# Tuning a nanobody against an Anaerobacillus Fe-S oxidoreductase

The target, an Fe-S oxidoreductase from Anaerobacillus (possibly one domain of it): MALNLRMDHKTKTWIKKKGNYLTIKTVRVAGCCVGRPIDLLTKVGKPNELKMFHQISLDDITVYVQKGVNFKNDQITLNLFGIGLFKIITAEATSRF

The starting binder, a 118-residue nanobody: QVQLQESGGGLVQPGGSLRLSCAASGSTSSIVITGWYRQVPGKERELVATIDLGDNTNFADSARGRFTISRGNAKNTVYLQMNNLKPEDTAVYYCWSILRGEYNRQTWGQGTQVTVSS

Modelled complex:
């Protein structure tokens, strides 16, 4: 199973500027609903426990994604918000059955 | 935890205006960006507007020039002023915020219906 990470150029550039690592994990969702957005947490950097994460390479960027989470279309979208030096990345995905 | 509550939705004629409000409660000091998404049934949510802690704003192309976003005096309330509304603006509007921490996360309101009838 291969995760498809979608991000625009500005998001990719910012991750590279901050050291080329991004970690994505989930918040537990009470009750699983088809088509509902999944709450995803993001951190610039490596996770504390690498074995709990899939490692995905995209160009010069390494993205760690928490194991055991099923996403619709195997897709995660990354967005960049904020201005200047204090930008924030968010991740969006939809749950699968 | 942060809770977001929208208000101000309703039925309006084309060309009309509505002002949506988003009130935040709880651990609101963690909020760094607040904004609005909208969703038409059967479609993905789309970003409408954002405002950051420095009051810098950003808008989707569909909203630019017609909508404004601002922060209330108490700073825990964000407004979306929607002018010159069109039938295609009909959607459920969700307030949304990004919360800063070791991990950054998103939180969502329950949504408010906006209907622009011809």
């Amino acid at each position: 199973m291969a995760l498809n990470l979608r991000m625009d150029h500005k998001t990719k550039t910012w991750i590279k500027k901050k050291g080329n690592y991004l970690t994505i994990k989930t918040v537990r969702v009470a009750g699983c609903c088809v088509g509902r957005p999944i709450d995803l947490l993001t951190k610039v950097g490596k996770p504390n426990e690498l074995k709990m994460f899939h490692q995905i390479s995209l160009d010069d960027i390494t993205v760690y994604v928490q194991k055991g989470v099923n996403f619709k279309n195997d897709q995660i979208t990354l967005n960049l918000f904020g201005i200047g030096l204090f930008k924030i990345i968010t991740a969006e995905a939809t749950s699968r059955f | 935890q942060v809770q977001l509550q929208e208000s101000g939705g309703g039925l309006v004629q084309p060309g009309g205006s509505l002002r949506l409000s988003c009130a935040a409660s709880g651990s609101t000091s963690s909020i760094v960006i607040t904004g609005w998404y909208r969703q038409v049934p059967g479609k993905e949510r789309e970003l409408v507007a954002t405002i950051d802690l420095g009051d810098n704003t950003n808008f989707a192309d569909s909203a630019r020039g017609r909508f404004t976003i601002s922060r209330g005096n108490a700073k825990n309330t964000v407004y979306l002023q929607m002018n010159n509304l069109k039938p295609e603006d009909t959607a459920v509007y969700y307030c949304w915020s990004i919360l800063r921490g070791e991990y950054n996360r998103q939180t969502w309101g329950q949504g408010t219906q906006v209907t622009v009838s011809s």

The site spanned several target strands and neighboring loops. Target F81, I88 and T90 formed a largely hydrophobic patch, while target L41, T42 and K43 offered backbone hydrogen bonding and a positive charge. The nanobody's third binding loop, CDR3, reached both.

Numbering runs sequentially along each chain, without an antibody scheme. Nothing was measured: all structures and outcomes here are computed predictions. Each candidate was built from, and compared with, the best design so far, called the working design.

## 1. T to S at position 34

Binder T34, in CDR1, had no steady target contact. After mutation to serine, the binder was predicted to bind far more loosely.

Serine made no contact either, but the nanobody docked differently. The missing methyl group may have supported the binder's own shape.

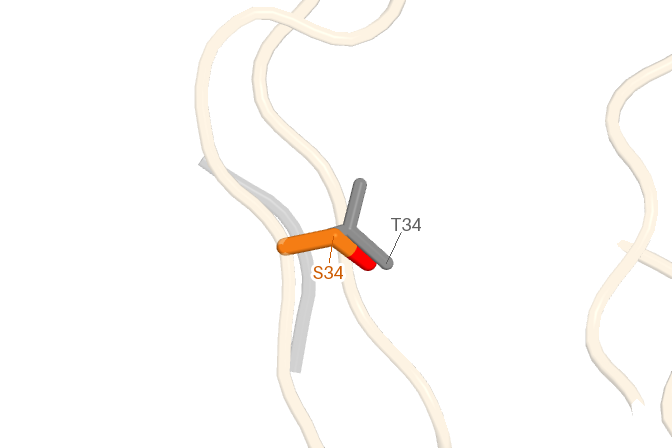
T to S at position 34, with the old side chain gray, the new one orange, and no target residue (blue in close-ups) near enough to draw. In every panel, a dashed line is a polar contact in that particular model; some don't hold up in repeat predictions, and the text doesn't count them.

## 2. Y to D at position 103

Binder Y103, in CDR3, lay against target T23, K25, L41, T42 and K43. The predicted effect of aspartate on binding was a reduction.

Those contacts vanished and the pose changed. Despite the nearby lysines, a short acid apparently could not replace a broad ring.

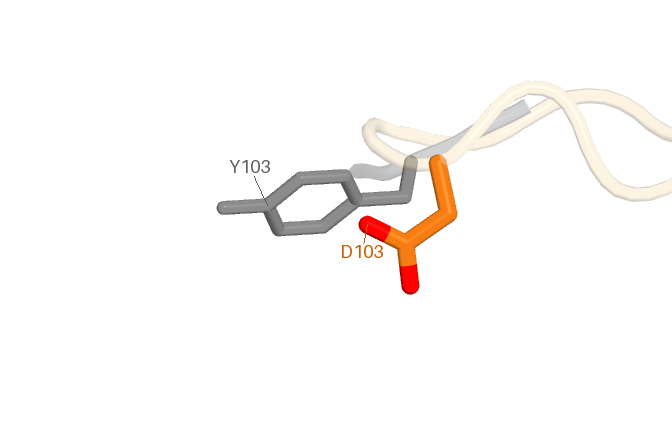
Y to D at position 103, with no target residue near enough to draw.

## 3. W to Y at position 96, I to L at 98, N to S at 104, R to K at 105

In CDR3, W96 touched target F81, I98 covered the hydrophobic patch, and R105 met target L41. Binder N104 paired backbones with target T42 and touched target I88. The expected effect on affinity was strongly detrimental.

No reliable pose emerged. Individually conservative changes may together have spoiled the fit, but none could be singled out.

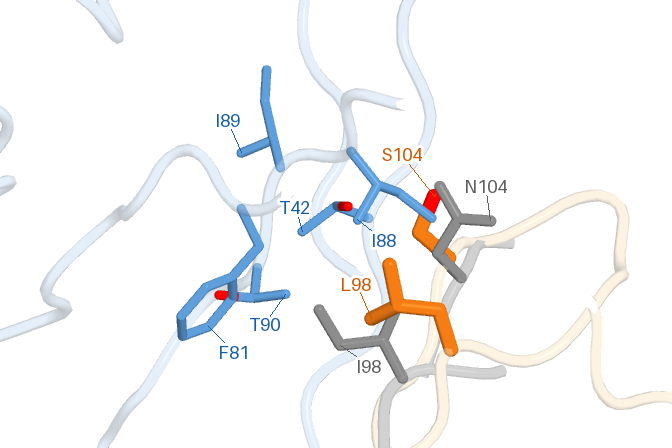
N to S at position 104 and I to L at 98, with target T42, F81, I88 and T90.

## 4. Y to W at position 103

This candidate enlarged the ring resting on target T23, K25 and L41 through K43. In the prediction, it neither helped nor hurt binding, so tyrosine stayed.

Tryptophan kept the same partners, suggesting that either aromatic suited this surface. Some contacts elsewhere rearranged, with no evident net benefit.

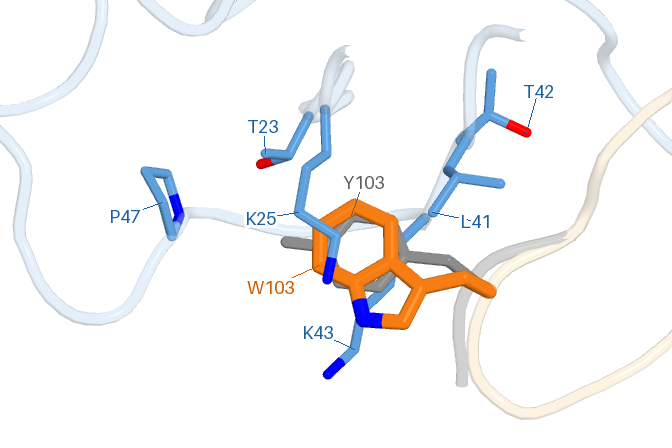
Y to W at position 103, with target T23, K25, L41, T42 and K43.

## 5. E to W at position 102

Binder E102, in CDR3, formed a salt bridge with target K43. Tryptophan here sharply lowered predicted affinity.

It found no steady partner, and the pose shifted, separating binder T50 and N56 from target F81 and I83. Losing the charge pair was a likely cause.

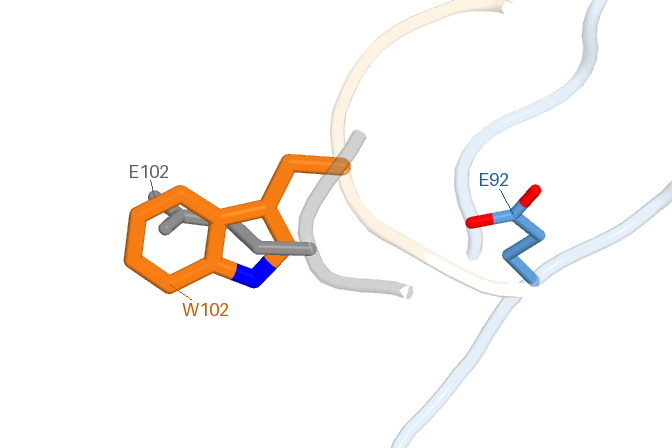
E to W at position 102, with target E92.

## 6. D to G at position 55

Binder D55, in CDR2, made no lasting target contact. Glycine left modelled binding about the same and was not kept.

It made no contact either, so this side chain probably mattered little.

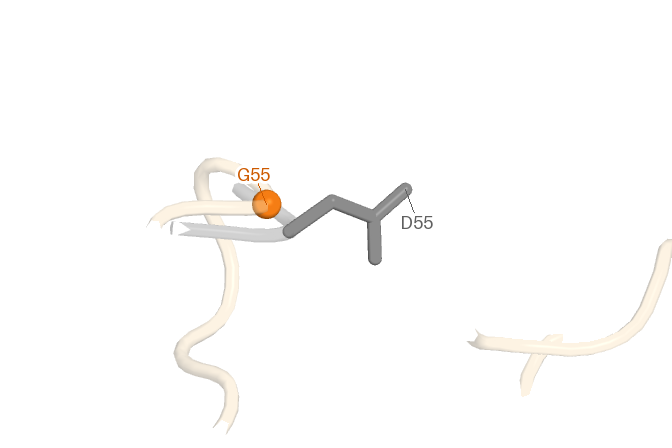
D to G at position 55, with no target residue in drawing range.

## 7. W to H at position 96

Binder W96 rested against target F81. After mutation to histidine, the binder was expected to bind much more loosely.

Histidine lost that contact, while binder V32, I33 and Y37 parted from target I88, F81 and E92, respectively. The smaller, more polar ring probably covered the hydrophobic surface poorly.

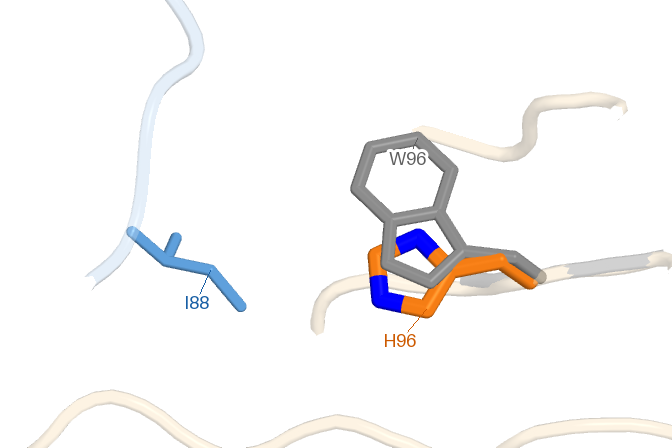
W to H at position 96, with target I88.

## 8. I to V at position 98

Binder I98 contacted target F81, I88 and T90. The computed effect of valine on binding was an improvement, and it entered the working design.

Valine kept target I88 and T90 but released F81. Binder D52 and L53 now reached target F86, and binder R100 hydrogen-bonded to the backbone of target L85. Trimming one carbon may have let the surrounding loops settle closer.

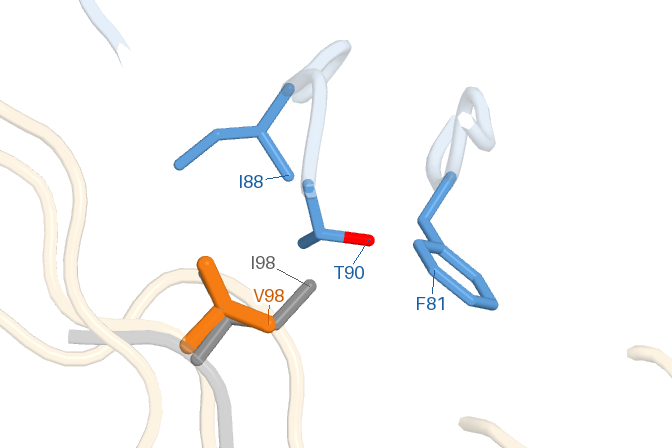
I to V at position 98, with target F81, I88 and T90.

## 9. I to Y at position 33, D to Q at 52, L to H at 99, N to R at 104

Binder I33 touched target F81, D52 engaged target I83 and F86, L99 grazed target I88, and N104 met target T42 and I88. The predicted effect on affinity was severely detrimental.

In a different pose, the tyrosine reached target I88 through T90, the glutamine met target L41, the histidine brushed target E92, and the arginine lay on target N79 and F81. The combined bulk may have prevented the earlier fit.

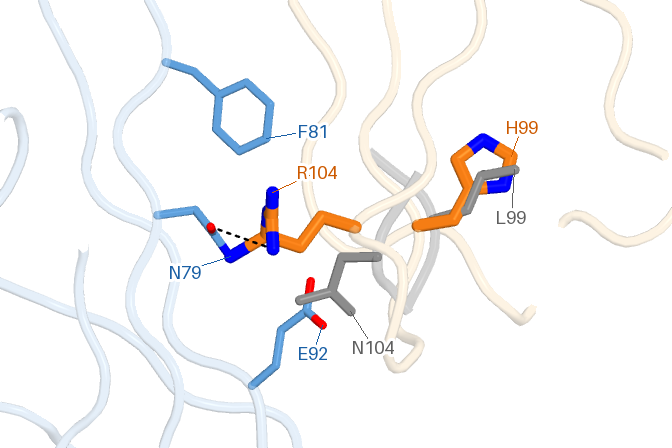
N to R at position 104 and L to H at 99, with target N79, F81 and E92.

## 10. D to S at position 52

Binder D52, in CDR2, hydrogen-bonded to the backbone of target I83 and leaned on target F86. Serine hurt predicted binding.

It held neither contact, probably because it was too short.

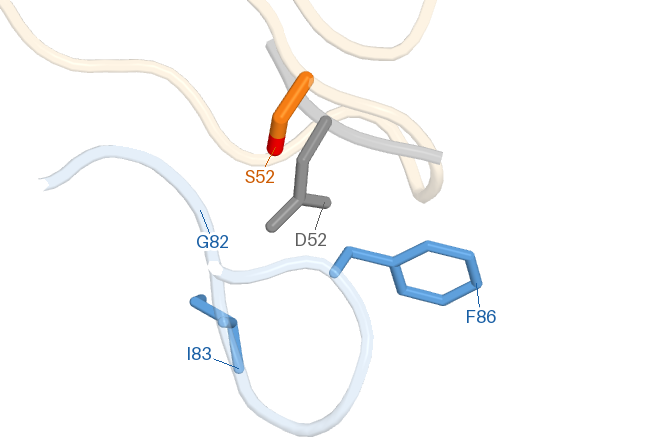
D to S at position 52, with target G82, I83 and F86.

## 11. L to I at position 53, N to S at 56, R to Y at 100, Y to L at 103

Binder L53 and N56 touched target F86 and I83, respectively. Binder R100 bonded to the target backbone at L85 and K87, and Y103 covered the surface around target L41. Together, the mutations greatly weakened modelled binding.

The binder could not be placed with confidence. Losing arginine's hydrogen bonds or the ring at 103 was a plausible cause, but neither was isolated.

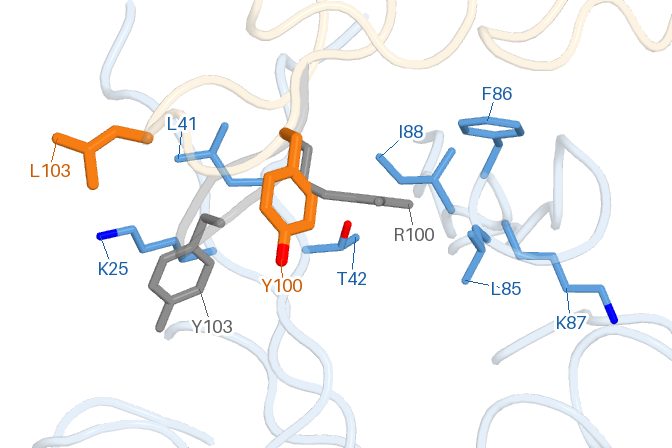
R to Y at position 100 and Y to L at 103, with target K25, L41, T42 and L85 through I88.

## 12. Q to S at position 106

Binder Q106, in CDR3, touched target T90 and hydrogen-bonded to the backbone of target A91. With serine, the binder was predicted to bind tighter, and the mutation joined V98 in the working design.

Serine kept the bond to target A91 and added a backbone-to-backbone bond with target L40, perhaps because a smaller side chain let the chains approach. Binder E44 gained a salt bridge with target R6, and CDR1 gained packing against target I83 while CDR2 lost some of its own.

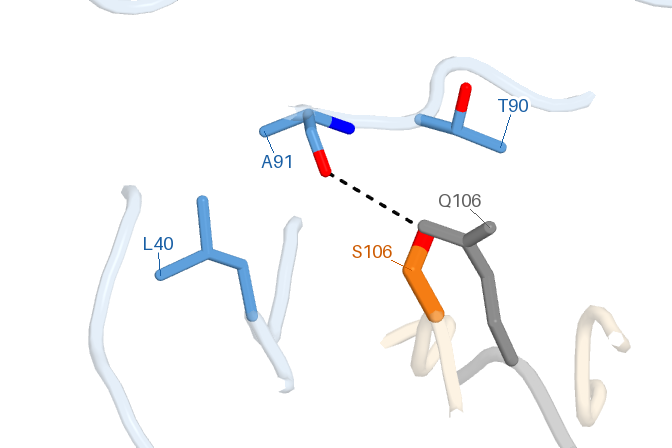
Q to S at position 106, with target L40, T90 and A91.

## 13. Y to W at position 103

In the updated working design, Y103 still lay on target T23, K25 and L41 through K43. The predicted effect of tryptophan was neutral, and tyrosine stayed.

The ring's partners were unchanged, and binder R100 gained contact with target I88. The two aromatics again seemed interchangeable.

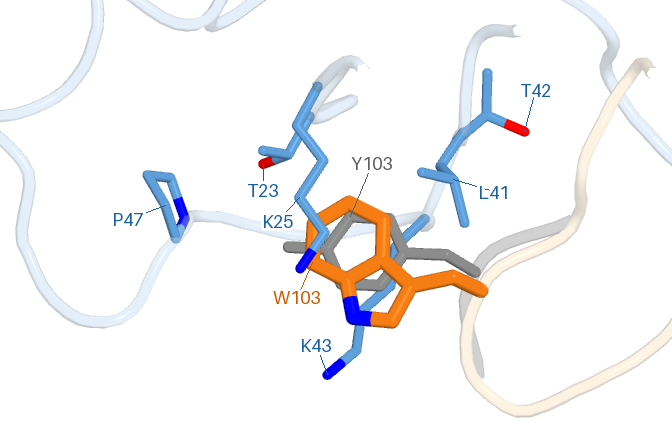
Y to W at position 103, beside target T23, K25 and L41 through K43.

## 14. N to D at position 56

Binder N56 no longer had a steady target contact. Aspartate's expected effect on affinity was strongly detrimental.

No dependable pose emerged, and the contacts did not explain why. Another negative charge near binder D52 and D55 might have disturbed CDR2.

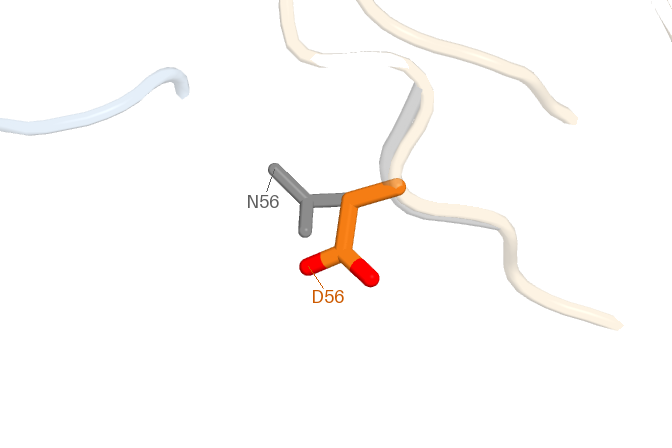
N to D at position 56, with no target residue close enough to show.

## 15. E to V at position 102

Binder E102 paired with target K43. Valine here greatly lowered computed affinity.

The nanobody docked differently, with valine only skimming target E92. Two unlike uncharged replacements had now fared badly, suggesting that the salt bridge helped orient the binder.

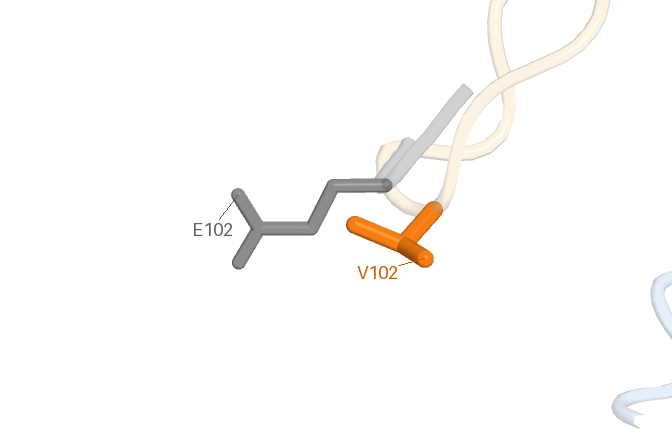
E to V at position 102, with no target residue in drawing range.

## 16. S to G at position 30, L to G at 53, L to Q at 99, Y to W at 103

Binder S30, L53 and L99, one in each CDR, lacked steady target contacts, while Y103 occupied its usual surface around target L41. The combination strengthened predicted binding and became the working design.

Tryptophan kept the ring's partners, and the other three stayed out of steady contact. Binder W96 gained target T90, and binder R100 gained target I88 and the F86 backbone. CDR1 released target I83, and binder R105 lost a salt bridge with target D39. The loops may have relaxed into a better fit, but no single mutation could be credited.

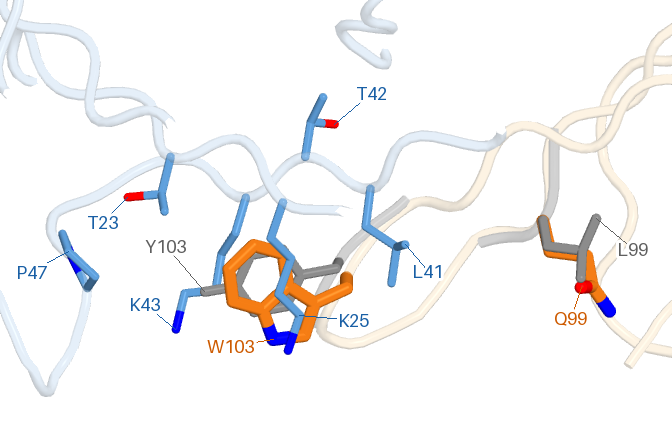
Y to W at position 103 and L to Q at 99, with target T23, K25 and L41 through K43.

## What this target wants from a binder

Candidate 16 was the best overall, with predicted binding far better than at the start. Its new residues were G30, G53, V98, Q99, W103 and S106.

Final sequence: QVQLQESGGGLVQPGGSLRLSCAASGSTSGIVITGWYRQVPGKERELVATIDGGDNTNFADSARGRFTISRGNAKNTVYLQMNNLKPEDTAVYYCWSVQRGEWNRSTWGQGTQVTVSS

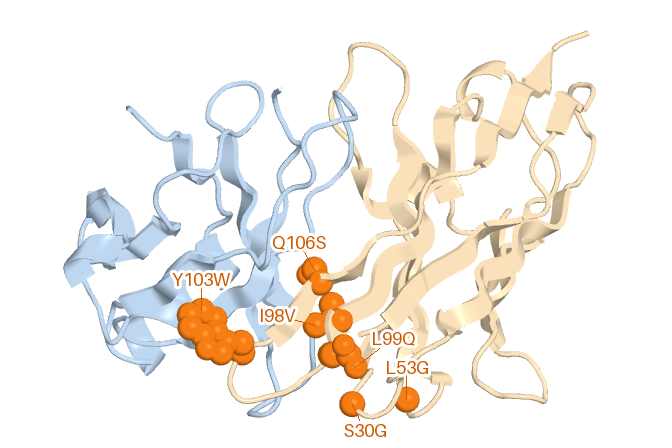
The final complex, with the target pale blue, the binder pale orange and the mutated side chains as orange spheres.

The predictions favored an interface led by CDR3. Over target F81, I88 and T90, they preferred a large tryptophan at binder position 96 and a compact valine at 98. Along target L40 through K43, they favored glutamate at binder position 102, tyrosine or tryptophan at 103, and backbone pairing through N104 and a small serine at 106. The case for glutamate came from its replacements, since its salt bridge was not among the final contacts.

The binder's framework also contributed, with E44 and R45 pairing with target R6 and E92, and W108 lying along target R36 through D39.

The predictions argued against histidine at binder position 96, aspartate at 103 and hydrophobic residues at 102. They also disfavored serine at 34 or 52 and aspartate at 56, so even small changes outside CDR3 deserve care.